# An antibody Fv against a DUF4440 domain protein

The starting design is an antibody Fv, with heavy (HC) and light (LC) variable domains, set against the strands of a DUF4440 domain-containing protein from Gammaproteobacteria.

Target sequence: MSDLSDIKKTREHWYTAYFQGDTDVLQKIEASDFYVTSPKGKEDRVTRYDTIKQAMEKGKWFKTSITLEEDALEYLLNDRKAMVLGHGRTIENGAPLLEMAFEEKWVKSKSGWQVQALHLNKVS

Starting design: VH: EVQLVESGGGVVQPGGSLRLSCVASGFRLSYSDMNWVRQAPGKGLEWVAFVKKGKDKQYYAESVRGRFTISRDDSKNTVFLQMDSLRPEDTAIYYCAKSLTGIFSSDDEFQFAHWGQGTLVTVSS VL: QSALTQPASVSGSPGQSITISCTGTSSDIGDDNSVSWYRQHPGEAPKAIIFDNEFRVSGISNRFSGSKFGNTASLTISGLQAEDEADYYCAAPATKYQALFGGGTKVTVL

Predicted starting complex, target first:
């Protein structure tokens, strides 16, 4: 199975786990040094998982009707690293909720492809 | 699937004008920086013009500055190149090109992720 | 004014590896600037193959690899095949918000 196919499949599982708040699955897909940057700053794995768990406990995580729409995806790879670039929108009840430009950095490990970083910024 | 379709090329006399259009599909033009790149017959590629998303900034190659104007209409997913005071050395295939979608490097503006098929401009007497 | 220098032509036999160089000034290529590579088959539009010096665009064979050292970027094609016969261009951001292409390299498969 090609590296591109593996990354695409893992990305689908990654987004599903994120919107479900499934930190056990996220921990398997995200690299040990995974982090997120956004206009709000940098967030490591520990902070990210604590935030998700607390929101899930309060019933304030994403609803099951949330879907992700992506635009102009570009996959770039070499033998050990990949980047996925694009624009994403979360859709709730047929209407856009949040729009972001994104850059994902992926690394190939012995256990498969893992996401090492997610960089987010406002679209405009 | 990203597609870029150029049109508006043709034969004109020196000093004439043409307006090129590039219709984009498969992505939101408003998210993207766009370029024109040309190729004279039997020659290499030459970057011509750039328009940033949001319409704030345009940049031009020195060879066309003051004669060419790049513009965009995001509501119609279309980029334009107005070419005035055309010269024989402007004869080329003109390609519309979408910049790489990047958020952390200014170099992405000049990395050309998708290209149209081109439209031929011939400037001759 | 800056120009990126490529060899006019490079040839190789099927199954061999070839390398195309792309040299500029430190302000053209240097440590901070990303080099991209484009392939153009006869009569076709250019197609991107490498971004950010070393990353292949999806769908491009892993026989293609890119690197950069100093003011020189390199595109290597391993396991050369007939379909690799094309013109190849490097590009880099120039100073003052402009892009600069190399002159192009014709690859011939013998």
């Amino acid at each position: 199975m090609s590296d591109l196919s593996d990354i695409k499949k893992t990305r689908e599982h990654w987004y599903t786990a994120y919107f479900q708040g499934d930190t056990d699955v996220l921990q398997k897909i995200e690299a040990s040094d995974f982090y997120v940057t956004s206009p709000k700053g940098k967030e490591d794995r520990v902070t990210r998982y604590d935030t998700i768990k607390q929101a899930m406990e309060k019933g304030k995580w994403f609803k099951t009707s949330i879907t992700l729409e992506e635009d102009a995806l570009e996959y770039l790879l070499n033998d050990r690293k990949a980047m996925v670039l694009g624009h994403g929108r979360t859709i709730e009840n047929g209407a856009p909720l949040l729009e972001m430009a994104f850059e994902e950095k992926w690394v190939k490990s012995k256990s498969g492809w893992q996401v090492q970083a997610l960089h987010l910024n406002k679209v405009s | 699937e990203v597609q870029l379709v150029e049109s508006g090329g043709g034969v004109v006399q020196p000093g004439g004008s043409l307006r090129l259009s590039c219709v984009a599909s498969g992505f939101r033009l408003s998210y993207s920086d766009m370029n024109w790149v040309r190729q004279a017959p039997g020659k290499g590629l030459e970057w011509v013009a750039f328009v940033k998303k949001g319409k704030d900034k345009q940049y031009y190659a020195e060879s066309v500055r003051g004669r060419f104007t790049i513009s965009r209409d995001d509501s119609k997913n279309t980029v334009f190149l107005q070419m005035d005071s055309l010269r024989p050395e402007d004869t080329a295939i003109y390609y519309c090109a979408k910049s790489l979608t990047g958020i952390f490097s200014s170099d992405d503006e000049f990395q050309f992720a998708h290209w149209g098929q081109g439209t031929l401009v011939t400037v001759s007497s | 004014q800056s120009a990126l220098t490529q060899p006019a032509s490079v040839s190789g036999s099927p199954g061999q590896s070839i390398t195309i160089s792309c040299t500029g000034t430190s302000s053209d290529i240097g440590d901070d600037n990303s080099v991209s590579w484009y392939r153009q088959h006869p009569g076709e539009a250019p197609k991107a193959i490498i971004f950010d010096n070393e990353f292949r665009v999806s769908g491009i064979s892993n026989r293609f690899s890119g690197s950069k050292f100093g003011n020189t970027a390199s595109l290597t094609i391993s396991g050369l095949q007939a379909e690799d016969e094309a013109d190849y261009y490097c590009a880099a951001p120039a100073t003052k918000y402009q892009a600069l292409f190399g002159g192009g390299t014709k690859v011939t498969v013998l």

All structures and binding effects here are computed estimates that experiments would have to confirm. Numbering runs sequentially along each chain, without an antibody numbering scheme, and residues lacking an HC or LC prefix belong to the target.

CDR-H1 lies near Asp71, Ala72 and His87, while CDR-H3 stretches from Glu74 and Leu85 to Glu103 and His119. CDR-L2 runs alongside Tyr75 to Asn78, pairing backbone with backbone. Each variant is compared with the parent sequence, meaning the best design so far.

## The heavy-chain loops on the strands

Is the HC I103V variant predicted to bind more or less avidly than the parent sequence? About equally. In CDR-H3, HC Ile103 rests on Ala101, Phe102, Glu103, His119, Leu120 and Asn121. Valine, one carbon smaller, keeps only the Ala101 to Glu103 stretch, so the extra reach seems dispensable. The parent sequence stays.

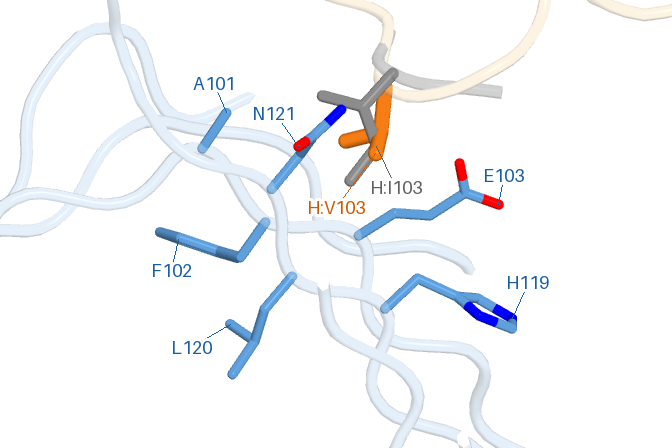
HC I103V beside Ala101 to Glu103 and His119 to Asn121, with the old side chain gray, the new one orange and target residues blue. These views use one predicted model apiece and draw its polar contacts as dashes; the description keeps to bonds found in a majority of the models.

Does HC I103V/F104D make this a weaker binder in the model? Not weaker; stronger, in fact. HC Phe104 lies against Glu103 and His119, whereas aspartate hydrogen-bonds to Asn121, and HC Val103 now touches Phe102 and His119. Since valine alone was neutral, the gain probably comes from the aspartate, at least with valine beside it. This polar patch may suit a hydrogen-bonding partner better than an aromatic ring. The variant becomes the parent sequence.

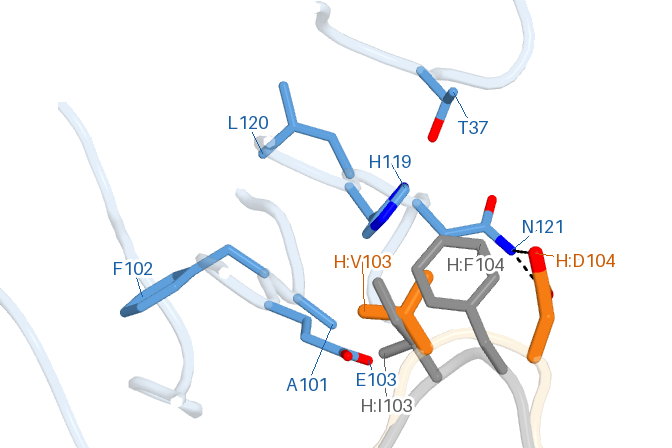
HC I103V/F104D with Phe102, Glu103, His119 and Asn121.

How would you describe the predicted impact of HC Y31S/T101P? Negligible, most likely. In CDR-H1, serine keeps contact with His87 but gives up the tyrosine's hydrogen bond to Glu99 and its packing on Val123. In CDR-H3, proline trades threonine's Gly86 and His87 contacts for Glu74, Leu85 and Gly86. HC Arg28 also gains a salt bridge to Glu99, so losses and gains may balance. Neither substitution is kept.

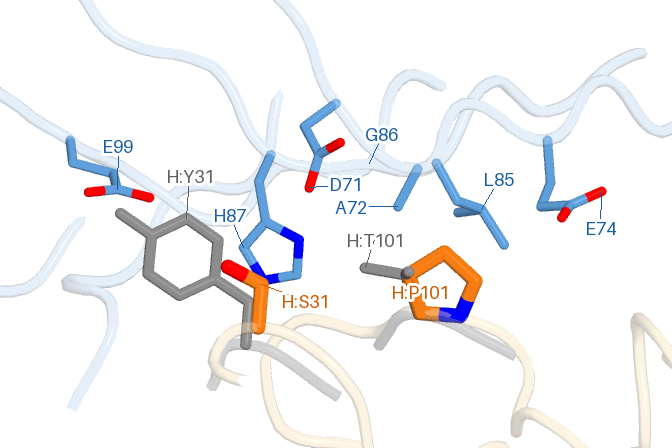
HC Y31S/T101P with Glu74, Leu85, Gly86, His87 and Glu99.

## CDR-H1, CDR-L2 and the stretch from Asp71 to Met83

Is HC F27R likely to harm binding? Yes, it is predicted to be harmful. HC Phe27 only grazes Asp71 and Ala72, while arginine forms a salt bridge with Glu74 and hydrogen-bonds to the backbone of Ala72 and Leu73. However, the backbone hydrogen bonds from HC Arg28 to Asp71 and HC Tyr31 to His87 disappear. The new contacts may come at the price of unsettling CDR-H1, and the substitution is dropped.

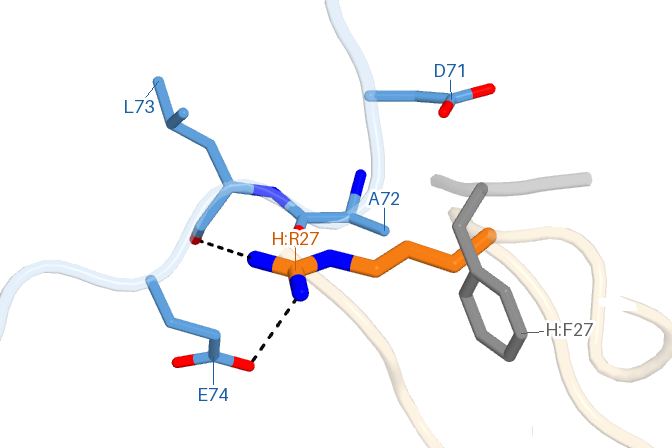
HC F27R with Asp71, Ala72, Leu73 and Glu74.

Can you tell whether LC D52L improves or worsens predicted binding? Neither; it looks neutral. Both aspartate and leucine at this CDR-L2 position lean on Met83. A hydrophobic side chain might seem the better partner for methionine, but it finds no additional contact, and the parent sequence stands.

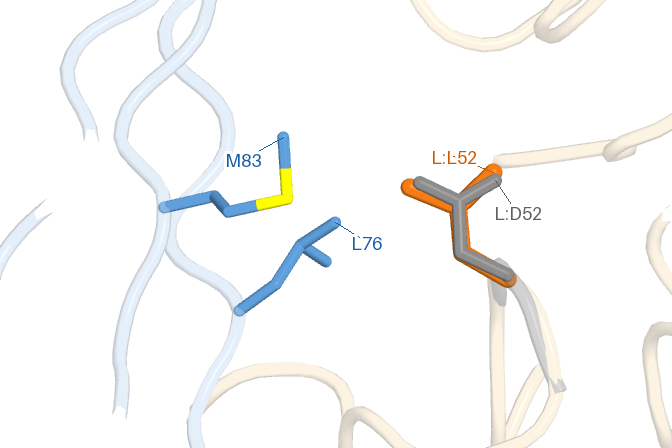
LC D52L beside Leu76 and Met83.

Does HC L100I with LC R56L bring about stronger binding? No, predicted binding weakens. Isoleucine in CDR-H3 meets the same Glu74, Leu76 and Leu85 as HC Leu100. LC Leu56 keeps the backbone hydrogen bond with Leu77 but cannot replace arginine's salt bridge to Asp79. That loss could matter, as could isoleucine's different branching, and the pair does not separate them. Both are set aside.

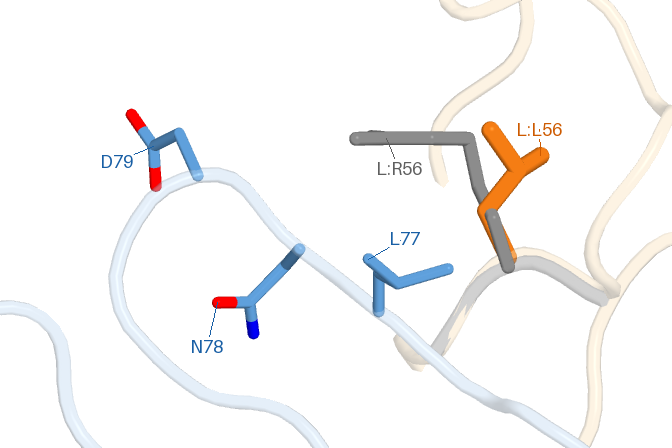
LC R56L beside Leu77, Asn78 and Asp79.

Would you expect HC S32Y with LC V57P to bind more or less avidly than the parent sequence? More avidly, the prediction says. HC Ser32 has no steady contact, whereas tyrosine reaches His87, packing against it and forming a hydrogen bond. LC Pro57, like valine, only skims Tyr75 and Leu76, though it may stiffen CDR-L2. A few contacts fade, including HC Tyr31's backbone bond to His87. Either substitution could supply the gain, and both enter the parent sequence.

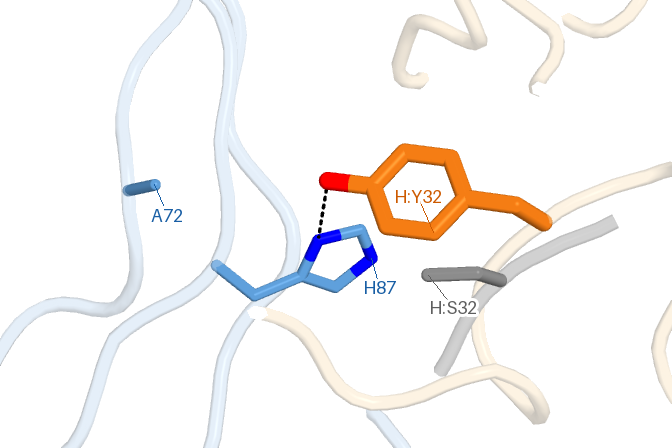
HC S32Y with Ala72 and His87.

Is LC F55L predicted to make a weaker binder? No, a stronger one. LC Phe55 sits among Leu76, Leu77, Asn78, Lys81, Ala82 and Met83, and leucine keeps all but Ala82. Elsewhere, HC Thr101 gains a hydrogen bond to Glu103 and HC His114 settles against Glu74, although HC Asp108 comes near the like-charged Glu103. The smaller hydrophobic side chain may let the whole Fv seat more comfortably. It is carried forward.

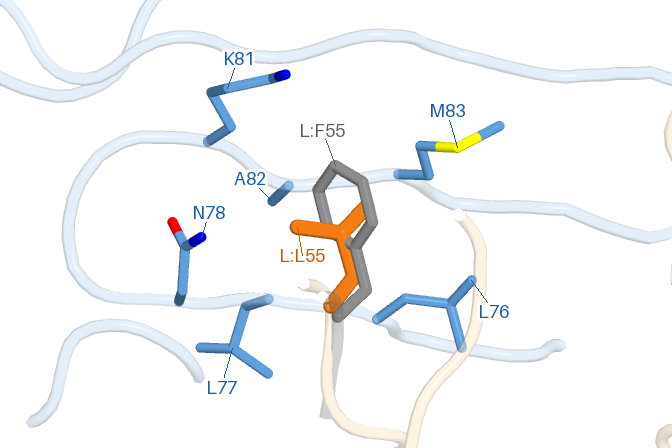
LC F55L among Leu76, Leu77, Asn78, Lys81, Ala82 and Met83.

## Around His87 and Leu76

What impact would you expect HC T101W to have on binding? A negligible one, by the prediction. Tryptophan loses threonine's hydrogen bond and packing with Glu103 and, for all its bulk, merely brushes His87. HC Tyr31 regains its hydrogen bond to Glu99, which may compensate. Threonine stays.

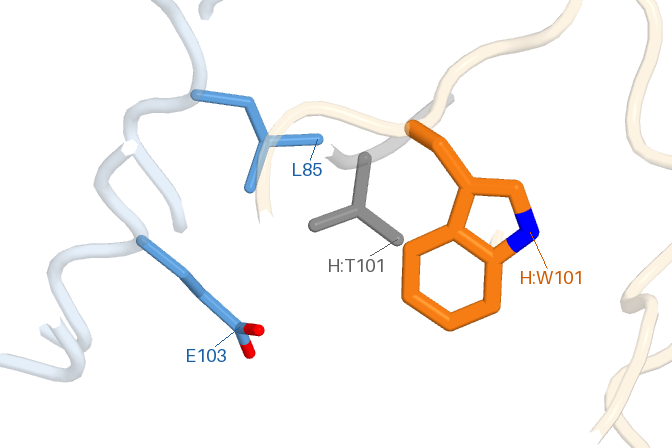
HC T101W with Leu85 and Glu103.

Is HC Y32R with LC L55K likely to be harmful? Yes, predicted binding falls sharply. HC Arg32 replaces tyrosine's packing on His87 with a hydrogen bond and adds a salt bridge to Asp71. LC Lys55 holds Leu76, Leu77 and Met83 but loses Asn78 and Lys81, and the HC Thr101 bond to Glu103 also goes. A positive charge among hydrophobic residues and near Lys81 is a plausible cost, though the arginine may contribute. Neither is kept.

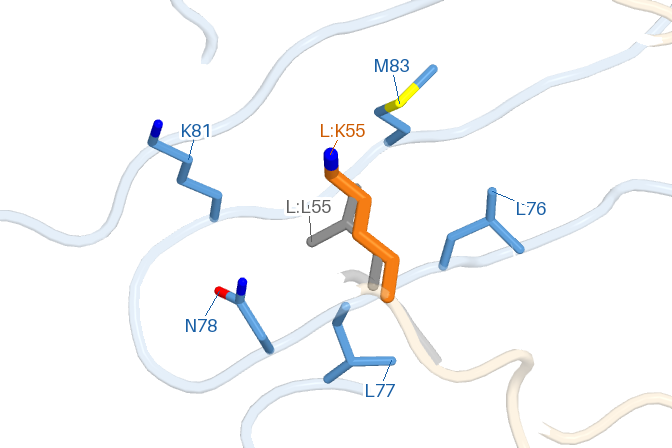
LC L55K with Leu76, Leu77, Asn78, Lys81 and Met83.

Does HC F27Y with LC L55E improve or worsen binding in the model? It worsens it greatly. HC Tyr27 rests on Ala72, which phenylalanine hardly reaches, but LC Glu55 retains only Leu76 from leucine's broad patch. Both charges tried at LC position 55 thus accompany large losses, suggesting that the site needs a nonpolar side chain, although each came with a second substitution. The parent sequence is unchanged.

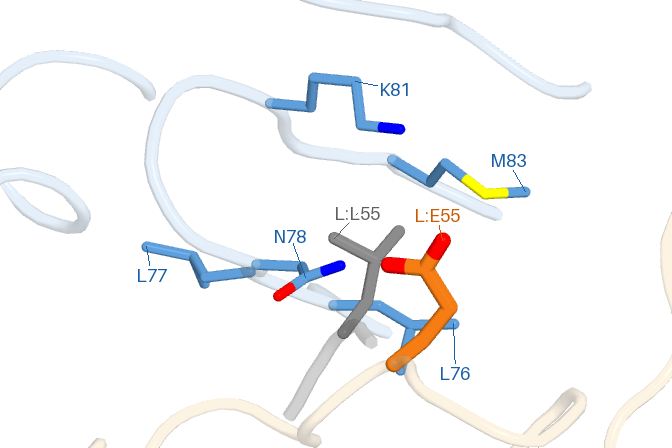
LC L55E with Leu76, Leu77, Asn78, Lys81 and Met83.

## The flanks of the interface and CDR-H3

Does HC G26M bring about stronger binding? No, predicted binding matches that of the parent sequence. Glycine at this edge of CDR-H1 scarcely meets Ala72, and methionine does no more. The added side chain apparently has nothing to grip, so it is not adopted.

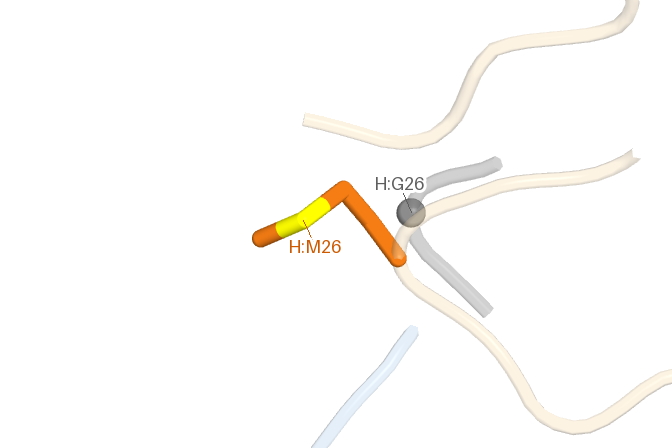
HC G26M, with no target residue close enough to be drawn.

Should the HC Y31S/S106P variant bind more or less avidly? About equally, as modelled. Serine at HC position 31 reduces tyrosine's packing on His87 and Val123 to a light touch. In CDR-H3, neither HC Ser106 nor proline makes steady contact with the target. HC Tyr31 has now been removed in two neutral pairs, which suggests it is not essential. The parent sequence remains.

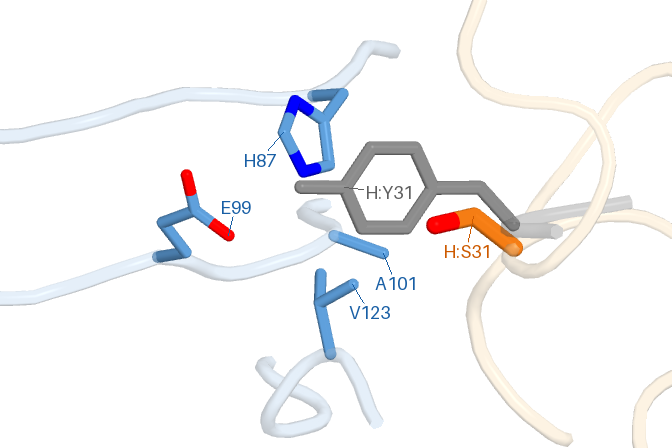
HC Y31S with His87, Glu99, Ala101 and Val123.

Does HC R28P with LC S58T make a weaker binder? Not weaker, just equivalent in the prediction. HC Pro28 still lies on His87, shedding both arginine's salt bridge to Glu99 and its closeness to the like-charged Arg89, effects that may cancel. LC Thr58 preserves serine's backbone hydrogen bond with Tyr75 and its contact with Leu4, while adding packing on Tyr75. Neither is taken up.

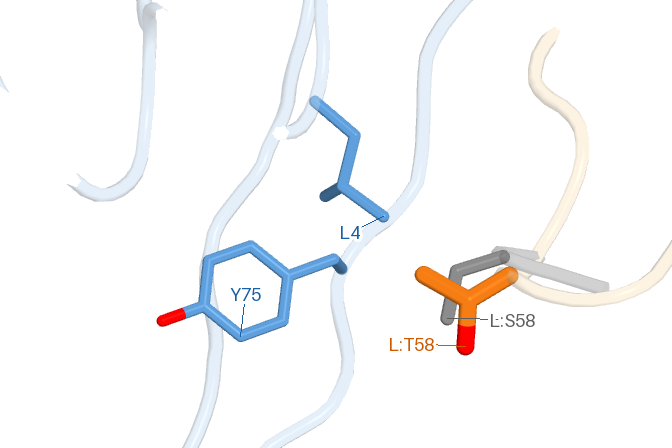
LC S58T beside Leu4 and Tyr75.

How would you describe the predicted impact of LC P57A/K96E? Negative, most likely. LC Pro57 sits against Leu76 in the parent sequence, whereas alanine only grazes Tyr75 and Leu76. Its neighbors loosen too, with LC Leu55 leaving Asn78 and LC Ser58 leaving Leu4. Position 96 in CDR-L3 has no steady contact as either lysine or glutamate. Proline may be bracing CDR-L2, but an indirect effect of the charge reversal cannot be excluded. Both are discarded.

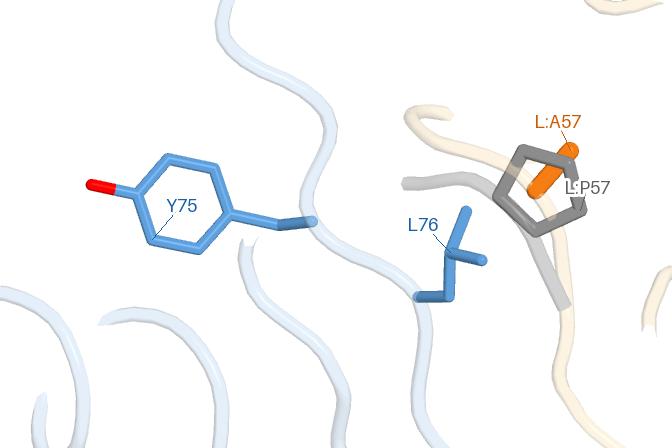
LC P57A beside Tyr75 and Leu76.

Is HC T101P on its own likely to be harmful? No, it is predicted to be neutral. Proline gives up the hydrogen bond to Glu103 and lies against Glu74, Leu85 and Gly86 instead, while HC Tyr31 again bonds to Glu99. With threonine, tryptophan and proline faring alike, this position seems permissive. Threonine is retained.

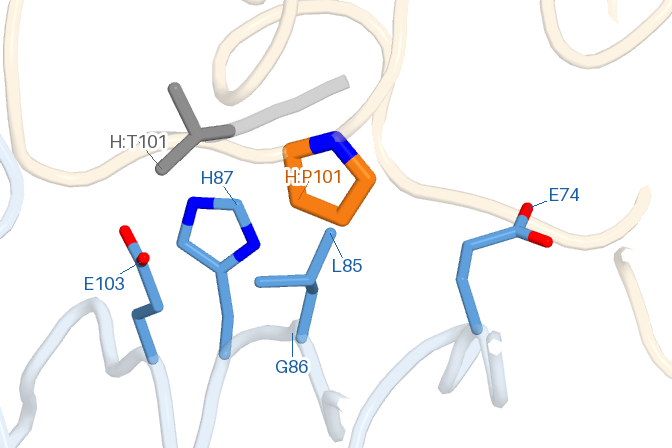
HC T101P with Glu74, Leu85, Gly86, His87 and Glu103.

Can you tell whether LC D52F/R56V improves or worsens predicted binding? Neither; it looks neutral. LC Phe52 covers Leu76 and Met83, where aspartate hardly reaches Met83, but HC Leu100 loses its own contact with Leu76. LC Val56 keeps the backbone bond with Leu77, and arginine in this parent sequence no longer has a salt bridge to Asp79 to lose. The pair is not carried forward.

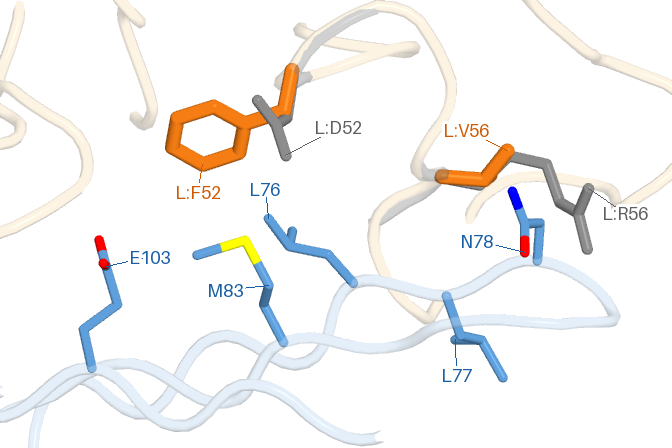
LC D52F/R56V with Leu76, Leu77, Asn78 and Met83.

## The whole interface

The best design carries HC S32Y/I103V/F104D and LC F55L/V57P. It is predicted to bind far better than the starting design, and its interface is modelled with confidence.

Final design: VH: EVQLVESGGGVVQPGGSLRLSCVASGFRLSYYDMNWVRQAPGKGLEWVAFVKKGKDKQYYAESVRGRFTISRDDSKNTVFLQMDSLRPEDTAIYYCAKSLTGVDSSDDEFQFAHWGQGTLVTVSS VL: QSALTQPASVSGSPGQSITISCTGTSSDIGDDNSVSWYRQHPGEAPKAIIFDNELRPSGISNRFSGSKFGNTASLTISGLQAEDEADYYCAAPATKYQALFGGGTKVTVL

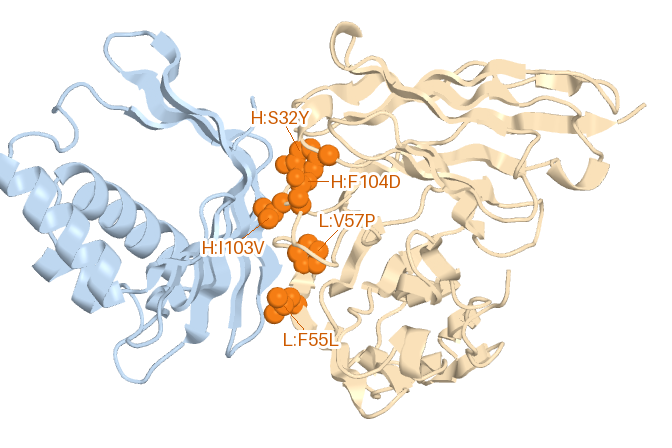
The final complex, with the target pale blue, the binder pale orange and side chains that differ from the start as orange spheres.

The predictions favor a binder that holds both sides of this strand surface. On one side, LC positions 56 and 58 pair their backbones with Leu77 and Tyr75, and HC Leu100 covers Glu74, Leu76 and Leu85. LC position 55 does best with a moderately sized hydrophobic residue against Leu76 and Met83, leucine outdoing phenylalanine. On the other side, valine suffices at HC position 103, next to an aspartate at 104 that hydrogen-bonds to Asn121. HC Tyr32 on His87 and LC Pro57 on Leu76 are favored as a pair.

The predictions argue against arginine at HC position 27 and, with less certainty because the substitutions were paired, against either charge at LC position 55 or replacing LC Pro57 with alanine. The combination of HC L100I and LC R56L is also disfavored. Extra bulk at HC positions 26 and 101 or LC position 52 brings no predicted gain, and a new salt bridge is no guarantee of one when the surrounding contacts give way.